User: The target is a Phormidesmis protein annotated as "prokaryotic membrane lipoprotein lipid attachment site".

Target sequence: MSNSPRQMLLPLLIAITLAGCAGHPPEPPSVTETSAARADLADRVQFIENYVTFRRKYVKLDYDVMYQNNGGGLIPAPSDWDIRLIAEVPPAEIDDWVPVGADKIAVSQPEWLRELPGSIERNGITEWYRKSGTVVAIDRTRSIVAYWNTTMPE

Starting binder: MDSVEFEVNGKKYKVEVTDITNVPISKISAKYRVEGGLDHVLVRVRKGSRPLLLIHLFFLPDGSIYIKANNMSREKRPIKFKVKVEELK

Predicted complex (target, then binder):
Amino acid sequence: MSNSPRQMLLPLLIAITLAGCAGHPPEPPSVTETSAARADLADRVQFIENYVTFRRKYVKLDYDVMYQNNGGGLIPAPSDWDIRLIAEVPPAEIDDWVPVGADKIAVSQPEWLRELPGSIERNGITEWYRKSGTVVAIDRTRSIVAYWNTTMPE
Amino acid sequence: MDSVEFEVNGKKYKVEVTDITNVPISKISAKYRVEGGLDHVLVRVRKGSRPLLLIHLFFLPDGSIYIKANNMSREKRPIKFKVKVEELK
């Protein structure tokens, strides 16, 4: 007398979800480009969104993006970048640009801000923040944001 | 002539970057980190706030150094340079 359960051999389909090392998202291509290369605001926004993780609304946008994808070659390495922008943004959204836990800092007429292309007013900005490799400046009266994020050492 | 010193696993080194064509050099810096299980030094050549040349030094287990260099400037002409890495006593 056998009471062994009958079991059908089923094909085992295992969905393997990789985490950690194998979870690298595709990185954008290497580029050195300013907003002078694109006249249309929508094209500028689409471009910058390949290189920043945030999604914002812009009234005006100028940038200087230096990005090097280091995924190729004999030894892959983390990518390197220096991403700078200045923008007019909706007034209701300006506080979203300040990184959580950022330190307020004092800055006077930095070279990187003057070097950004375009005509967005950038004189006299007095509210500055830093967290890690990110610097943000805010002008609430003109609704202007300046943003600098870099992996490169000083 | 610009150079900078750095340490890898308690050993001291100096890197020099010389004879750079087509871009001016103002400052050089180096930062140690571990990347992909390898000792790695990131060498940055810049003018003011503008990065110009980024040089990765990977210290391999056999004692050699693998070098990867990136042109971070807007210069379209080839940028040539010499890199010398020297262990200090």

Advisor: All structures and binding outcomes here are computed predictions, not measurements.

User: Is binding lost with the binder edits leucine 38 to tryptophan, arginine 46 to asparagine, leucine 54 to histidine and arginine 74 to glutamine?

Advisor: Yes, predicted binding declines, and no reliable pose emerges. Glutamine cannot reproduce Arg74's salt bridge to target Asp64, but any of the four edits could be responsible. The starting binder remains the template for further edits.

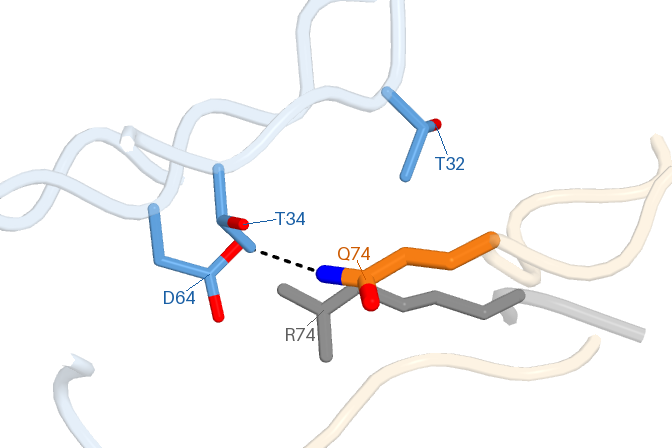
Arginine 74 to glutamine near target Thr32, Thr34 and Asp64, with the old side chain gray, the new orange and the target blue. Dashes in these pictures mark polar contacts in a single prediction; the text goes by what most predictions agree on, which may be fewer bonds.

User: True or false: arginine 44 to valine would outperform the template.

Advisor: True, by a wide predicted margin, making this the new template. Valine gives up arginine's backbone hydrogen bonds to target Met152 and Pro153 but still nestles against both. Binder Ser29 and Arg46 now reach Pro153, suggesting that a compact strand residue lets the target's tail settle closer.

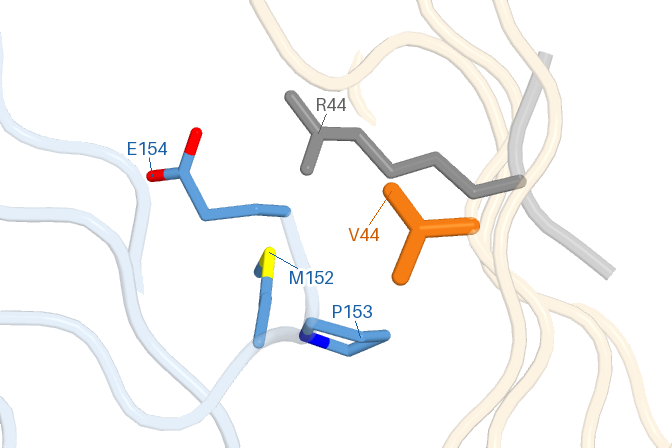
Arginine 44 to valine near target Met152, Pro153 and Glu154.

User: How do glycine 36 to glutamate, proline 51 to arginine and methionine 72 to valine change affinity?

Advisor: They probably lower it. Arg51 pairs with target Asp64 and Asp82, but approaches the like-charged Arg84, while binder Arg50 loses its Asp64 bridge. Val72 adds a backbone hydrogen bond to target Thr32. Glu36 makes no lasting contact, and the culprit is unclear.

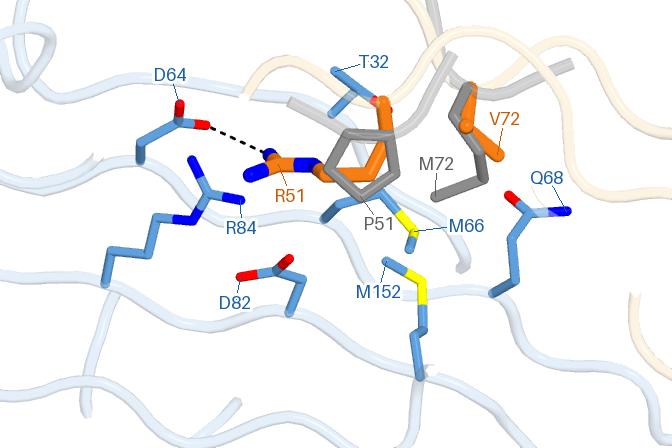
Proline 51 to arginine and methionine 72 to valine near target Thr32, Asp64, Met66 and Asp82.

User: Do proline 51 to arginine, histidine 56 to leucine and methionine 72 to valine reduce affinity?

Advisor: No, they raise predicted affinity, and all three enter the template. Arg51 and Val72 behave as before, while Leu56 rests against target Asn70, which histidine only grazed. The reversal from the previous design points to adding Leu56, keeping Gly36, or both.

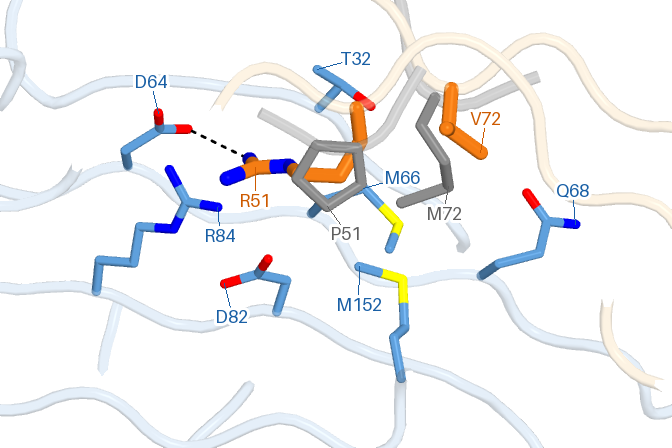
Proline 51 to arginine and methionine 72 to valine near target Thr32, Asp64, Met66 and Asp82.

User: After the binder's asparagine 70 to serine, does it attach better?

Advisor: No, about as before in the prediction. Both small polar side chains touch target Gln68. The template stays.

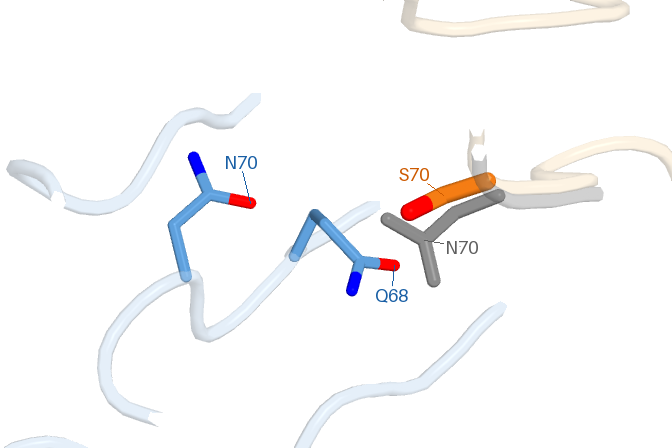
Asparagine 70 to serine near target Gln68 and Asn70.

User: How does binding shift with valine 44 to alanine, arginine 51 to proline, lysine 68 to leucine and asparagine 70 to tyrosine?

Advisor: It shows no clear predicted shift, so the template stands. Ala44 loses target Met152, Pro51 drops two salt bridges, and Leu68 forfeits lysine's hydrogen bonds to the target backbone. Tyr70 still meets target Gln68. The lost contacts may be dispensable, or offset by new ones such as binder Lys31's hydrogen bond to target Thr151.

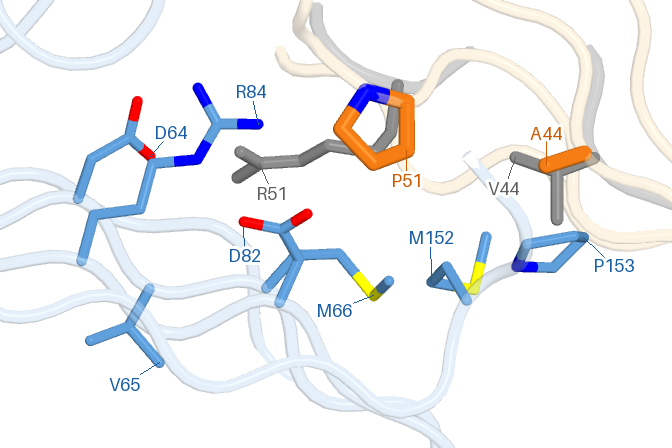
Arginine 51 to proline and valine 44 to alanine near target Asp64, Asp82, Met152 and Pro153.

User: Is binding lost with lysine 27 to asparagine, glycine 36 to tyrosine and glycine 37 to leucine?

Advisor: Yes, predicted binding falls sharply. None of the new residues holds the target, yet the binder moves and its Ser29 loses target Pro153 and Glu154. Perhaps the loop needs glycine to adopt its shape.

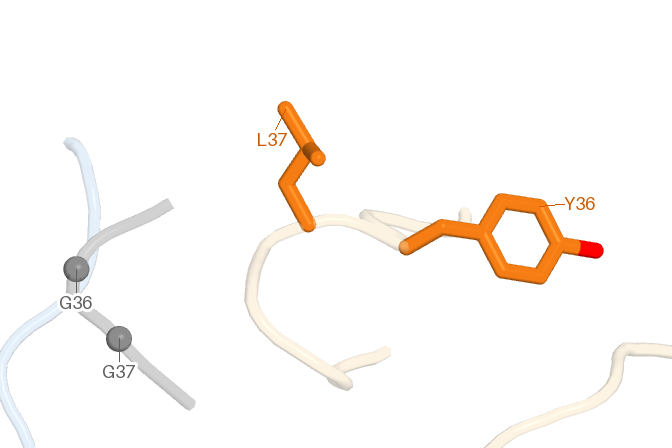
Glycine 36 to tyrosine and glycine 37 to leucine, with the old binder overlaid on the new pose and no target residue near enough to draw.

User: True or false: histidine 40 to glutamine would outperform the template.

Advisor: False, the two are predicted to tie. Histidine brushes target Pro78, and glutamine only skims Ala77 and Pro78. The template is unchanged.

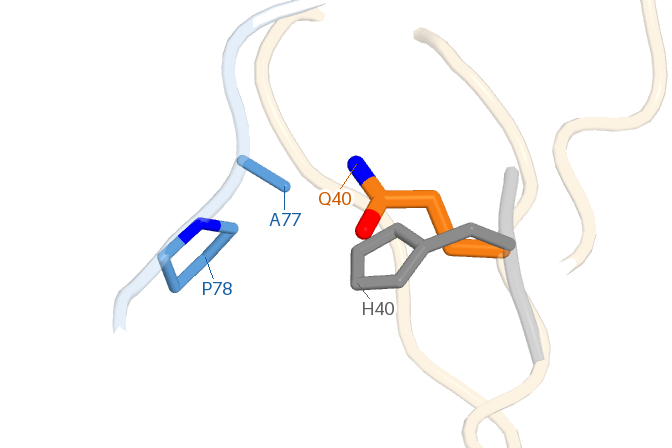
Histidine 40 to glutamine near target Ala77 and Pro78.

User: How do aspartate 19 to proline, glutamate 35 to tyrosine, histidine 40 to glutamine and glycine 48 to arginine change affinity?

Advisor: They probably raise it, and all four join the template. In a shifted pose, Tyr35 covers target Pro76, Ala77 and Pro78, where glutamate met only Pro78. Aromatic rings suit such proline-rich surfaces. Gln40, neutral alone, now hydrogen-bonds to the Pro76 backbone. Arg48 touches target Glu111, and Pro19 has no stable contact. Tyr35 is a plausible contributor, though it is not isolated.

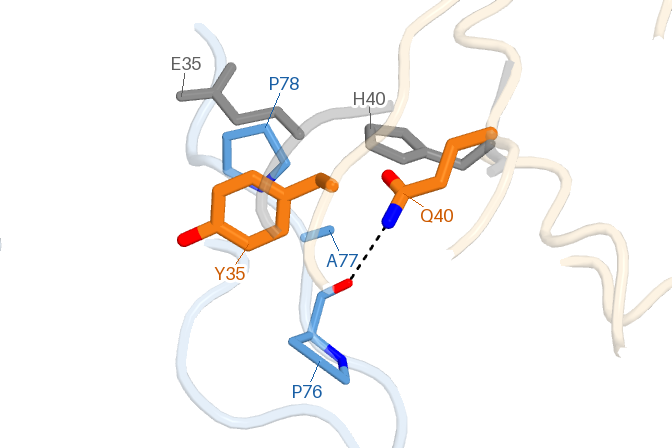
Glutamate 35 to tyrosine and histidine 40 to glutamine near target Pro76, Ala77 and Pro78.

User: Do glutamine 40 to methionine, valine 44 to isoleucine and leucine 54 to phenylalanine reduce affinity?

Advisor: Yes, they reduce it in the prediction. Met40 loses the hydrogen bond to target Pro76, Ile44 keeps valine's partners, and Phe54 additionally reaches target Asp80. The extra bulk may unsettle the fit, as binder Tyr35 also slips off Pro76.

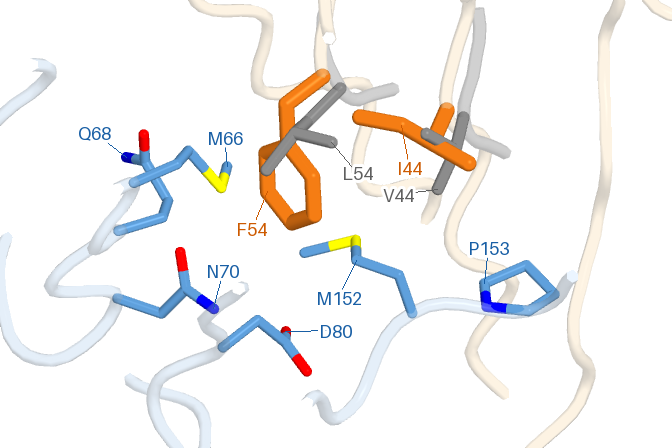
Leucine 54 to phenylalanine and valine 44 to isoleucine near target Met66, Asp80, Met152 and Pro153.

User: After arginine 48 to methionine, does the binder attach better?

Advisor: No, it is expected to attach about as before, so Arg48 stays. Methionine lies against target Glu111 and Glu115 on a helix, suggesting that this loop position needs no positive charge.

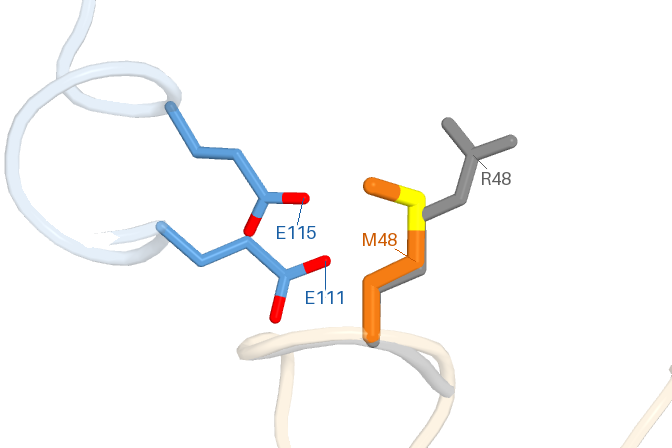
Arginine 48 to methionine near target Glu111 and Glu115.

User: How does binding shift with lysine 27 to tyrosine, lysine 31 to serine and serine 49 to lysine?

Advisor: It shifts steeply downward in the prediction. Tyr27 and Lys49 gain a hydrogen bond and a salt bridge, respectively, with target Glu154. But Ser31 cannot reach the target's Thr151 backbone, and Lys49 loses serine's side-chain hydrogen bonds to target Arg84 and Glu115. Binder Ser29 and Val44 also leave target Pro153, so a loosened tail may contribute.

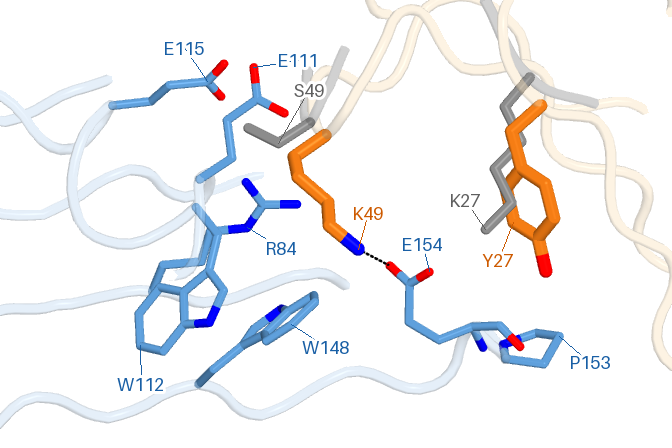
Serine 49 to lysine and lysine 27 to tyrosine near target Arg84, Glu115 and Glu154.

User: Is binding lost with aspartate 39 to proline, arginine 48 to glycine and glutamate 87 to arginine?

Advisor: No, predicted binding is preserved, and the template stays. Positions 39 and 87 never settle against the target. Gly48 hardly reaches target Glu111, further suggesting that Arg48 adds little.

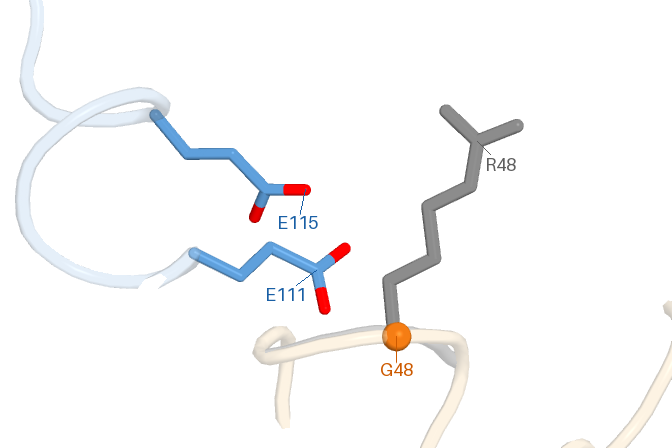
Arginine 48 to glycine near target Glu111 and Glu115.

User: True or false: arginine 33 to asparagine, leucine 38 to phenylalanine, leucine 42 to isoleucine and leucine 56 to isoleucine would outperform the template.

Advisor: False, this design is predicted to underperform badly. Asn33 loses target Pro78 and the Asp80 salt bridge, while Ile42 leaves Asp80 for Pro153. Phe38 and Ile56 offer little contact. The pose moves and binder Tyr35 and Gln40 release target Pro76, so the hold on this loop seems to suffer.

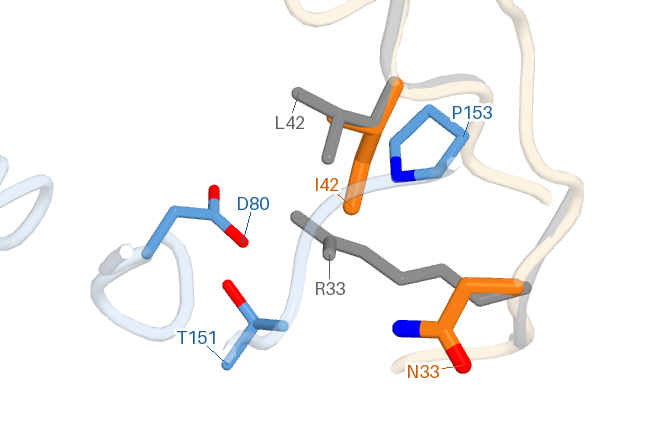
Leucine 42 to isoleucine and arginine 33 to asparagine near target Asp80, Thr151 and Pro153, with the old binder overlaid on the new pose.

User: How do arginine 33 to tyrosine, glutamine 40 to isoleucine, arginine 51 to leucine and leucine 56 to lysine change affinity?

Advisor: They probably leave it unchanged, and the template holds. Tyr33 keeps target Pro78, while Lys56 takes over the Asp80 salt bridge, possibly compensating. Ile40 loses the hydrogen bond to target Pro76. Leu51 sheds both salt bridges but still contacts target Met66 and Met152, so charge again looks optional there.

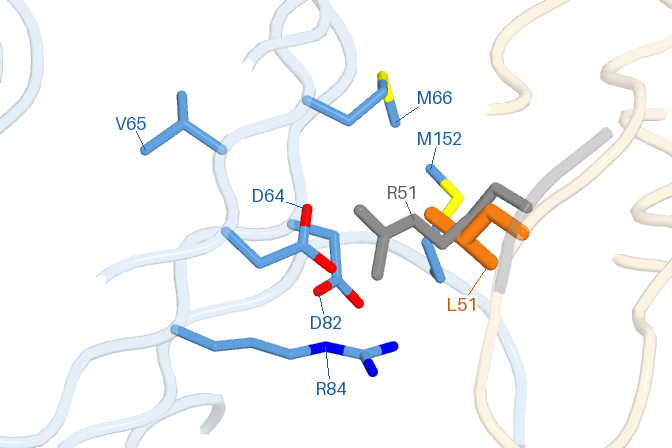
Arginine 51 to leucine near target Asp64, Met66, Asp82 and Met152.

User: Do glutamine 40 to histidine, leucine 42 to arginine and valine 44 to leucine reduce affinity?

Advisor: Yes, predicted affinity drops. Arg42 bridges to target Asp80 and bonds to the Thr151 backbone, but binder Lys31 loses its own Thr151 bond. His40 lets go of target Pro76, and Leu44 of Pro153. Longer side chains may crowd the target's tail.

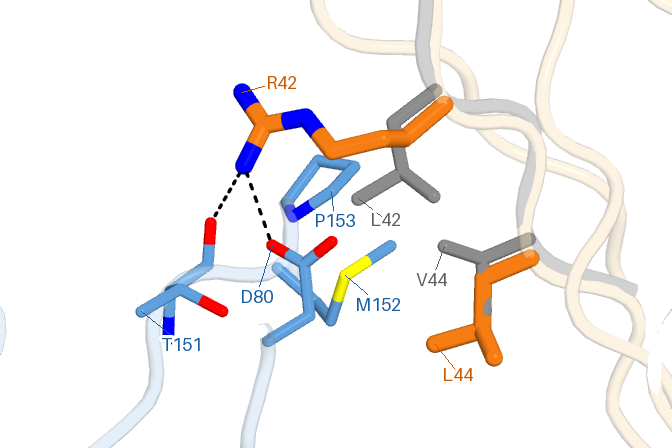
Leucine 42 to arginine and valine 44 to leucine near target Asp80, Thr151, Met152 and Pro153.

User: After arginine 74 to tyrosine, does the binder attach better?

Advisor: No, it is predicted to attach far less well, with no dependable pose. Arginine lies against target Thr32 and Thr34 and pairs with Asp64. Uncharged glutamine here also accompanied a lost pose, suggesting that this salt bridge is an anchor.

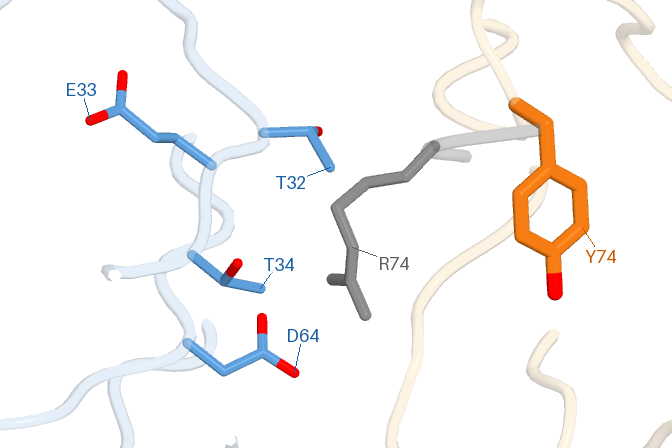
Arginine 74 to tyrosine, overlaid on the template's pose, near target Thr32, Thr34 and Asp64.

User: Which design is best overall, and what does this target want?

Advisor: The best is the template carrying Pro19, Tyr35, Gln40, Val44, Arg48, Arg51, Leu56 and Val72. It has a confidently modelled interface and is predicted to bind far better than the start.

Final binder: MDSVEFEVNGKKYKVEVTPITNVPISKISAKYRVYGGLDQVLVVVRKRSRRLLLILLFFLPDGSIYIKANNVSREKRPIKFKVKVEELK

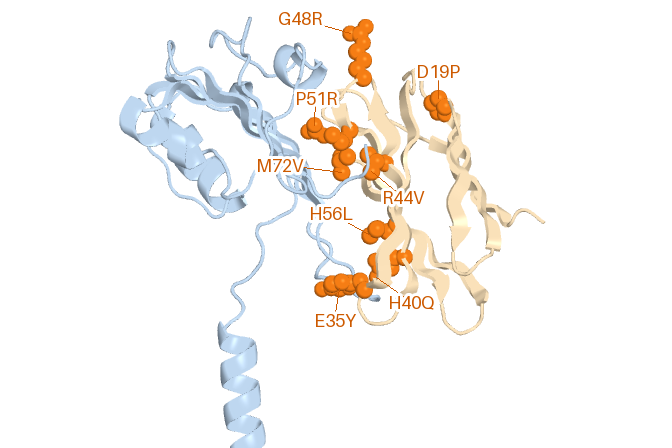
The final complex, with the target pale blue, the binder pale orange and side chains that differ from the start as orange spheres.

The predictions most clearly favor a compact hydrophobic residue, valine, at binder position 44 against target Met152 and Pro153, and arginine at 74 beside target Asp64.

Evidence from combined edits is less certain. It favors an aromatic ring at 35 over the target's Pro76 to Pro78 loop, a positive residue at 33 or 56 for target Asp80, Lys31 reaching the target's tail, and a small polar Ser49 by target Arg84 and Glu115. Binder positions 48, 51 and 70 appear tolerant.

The predictions argue against removing Arg74's charge, replacing binder Gly36 and Gly37, or adding bulk at 42, 44 and 54, even when the larger residue offers a new contact.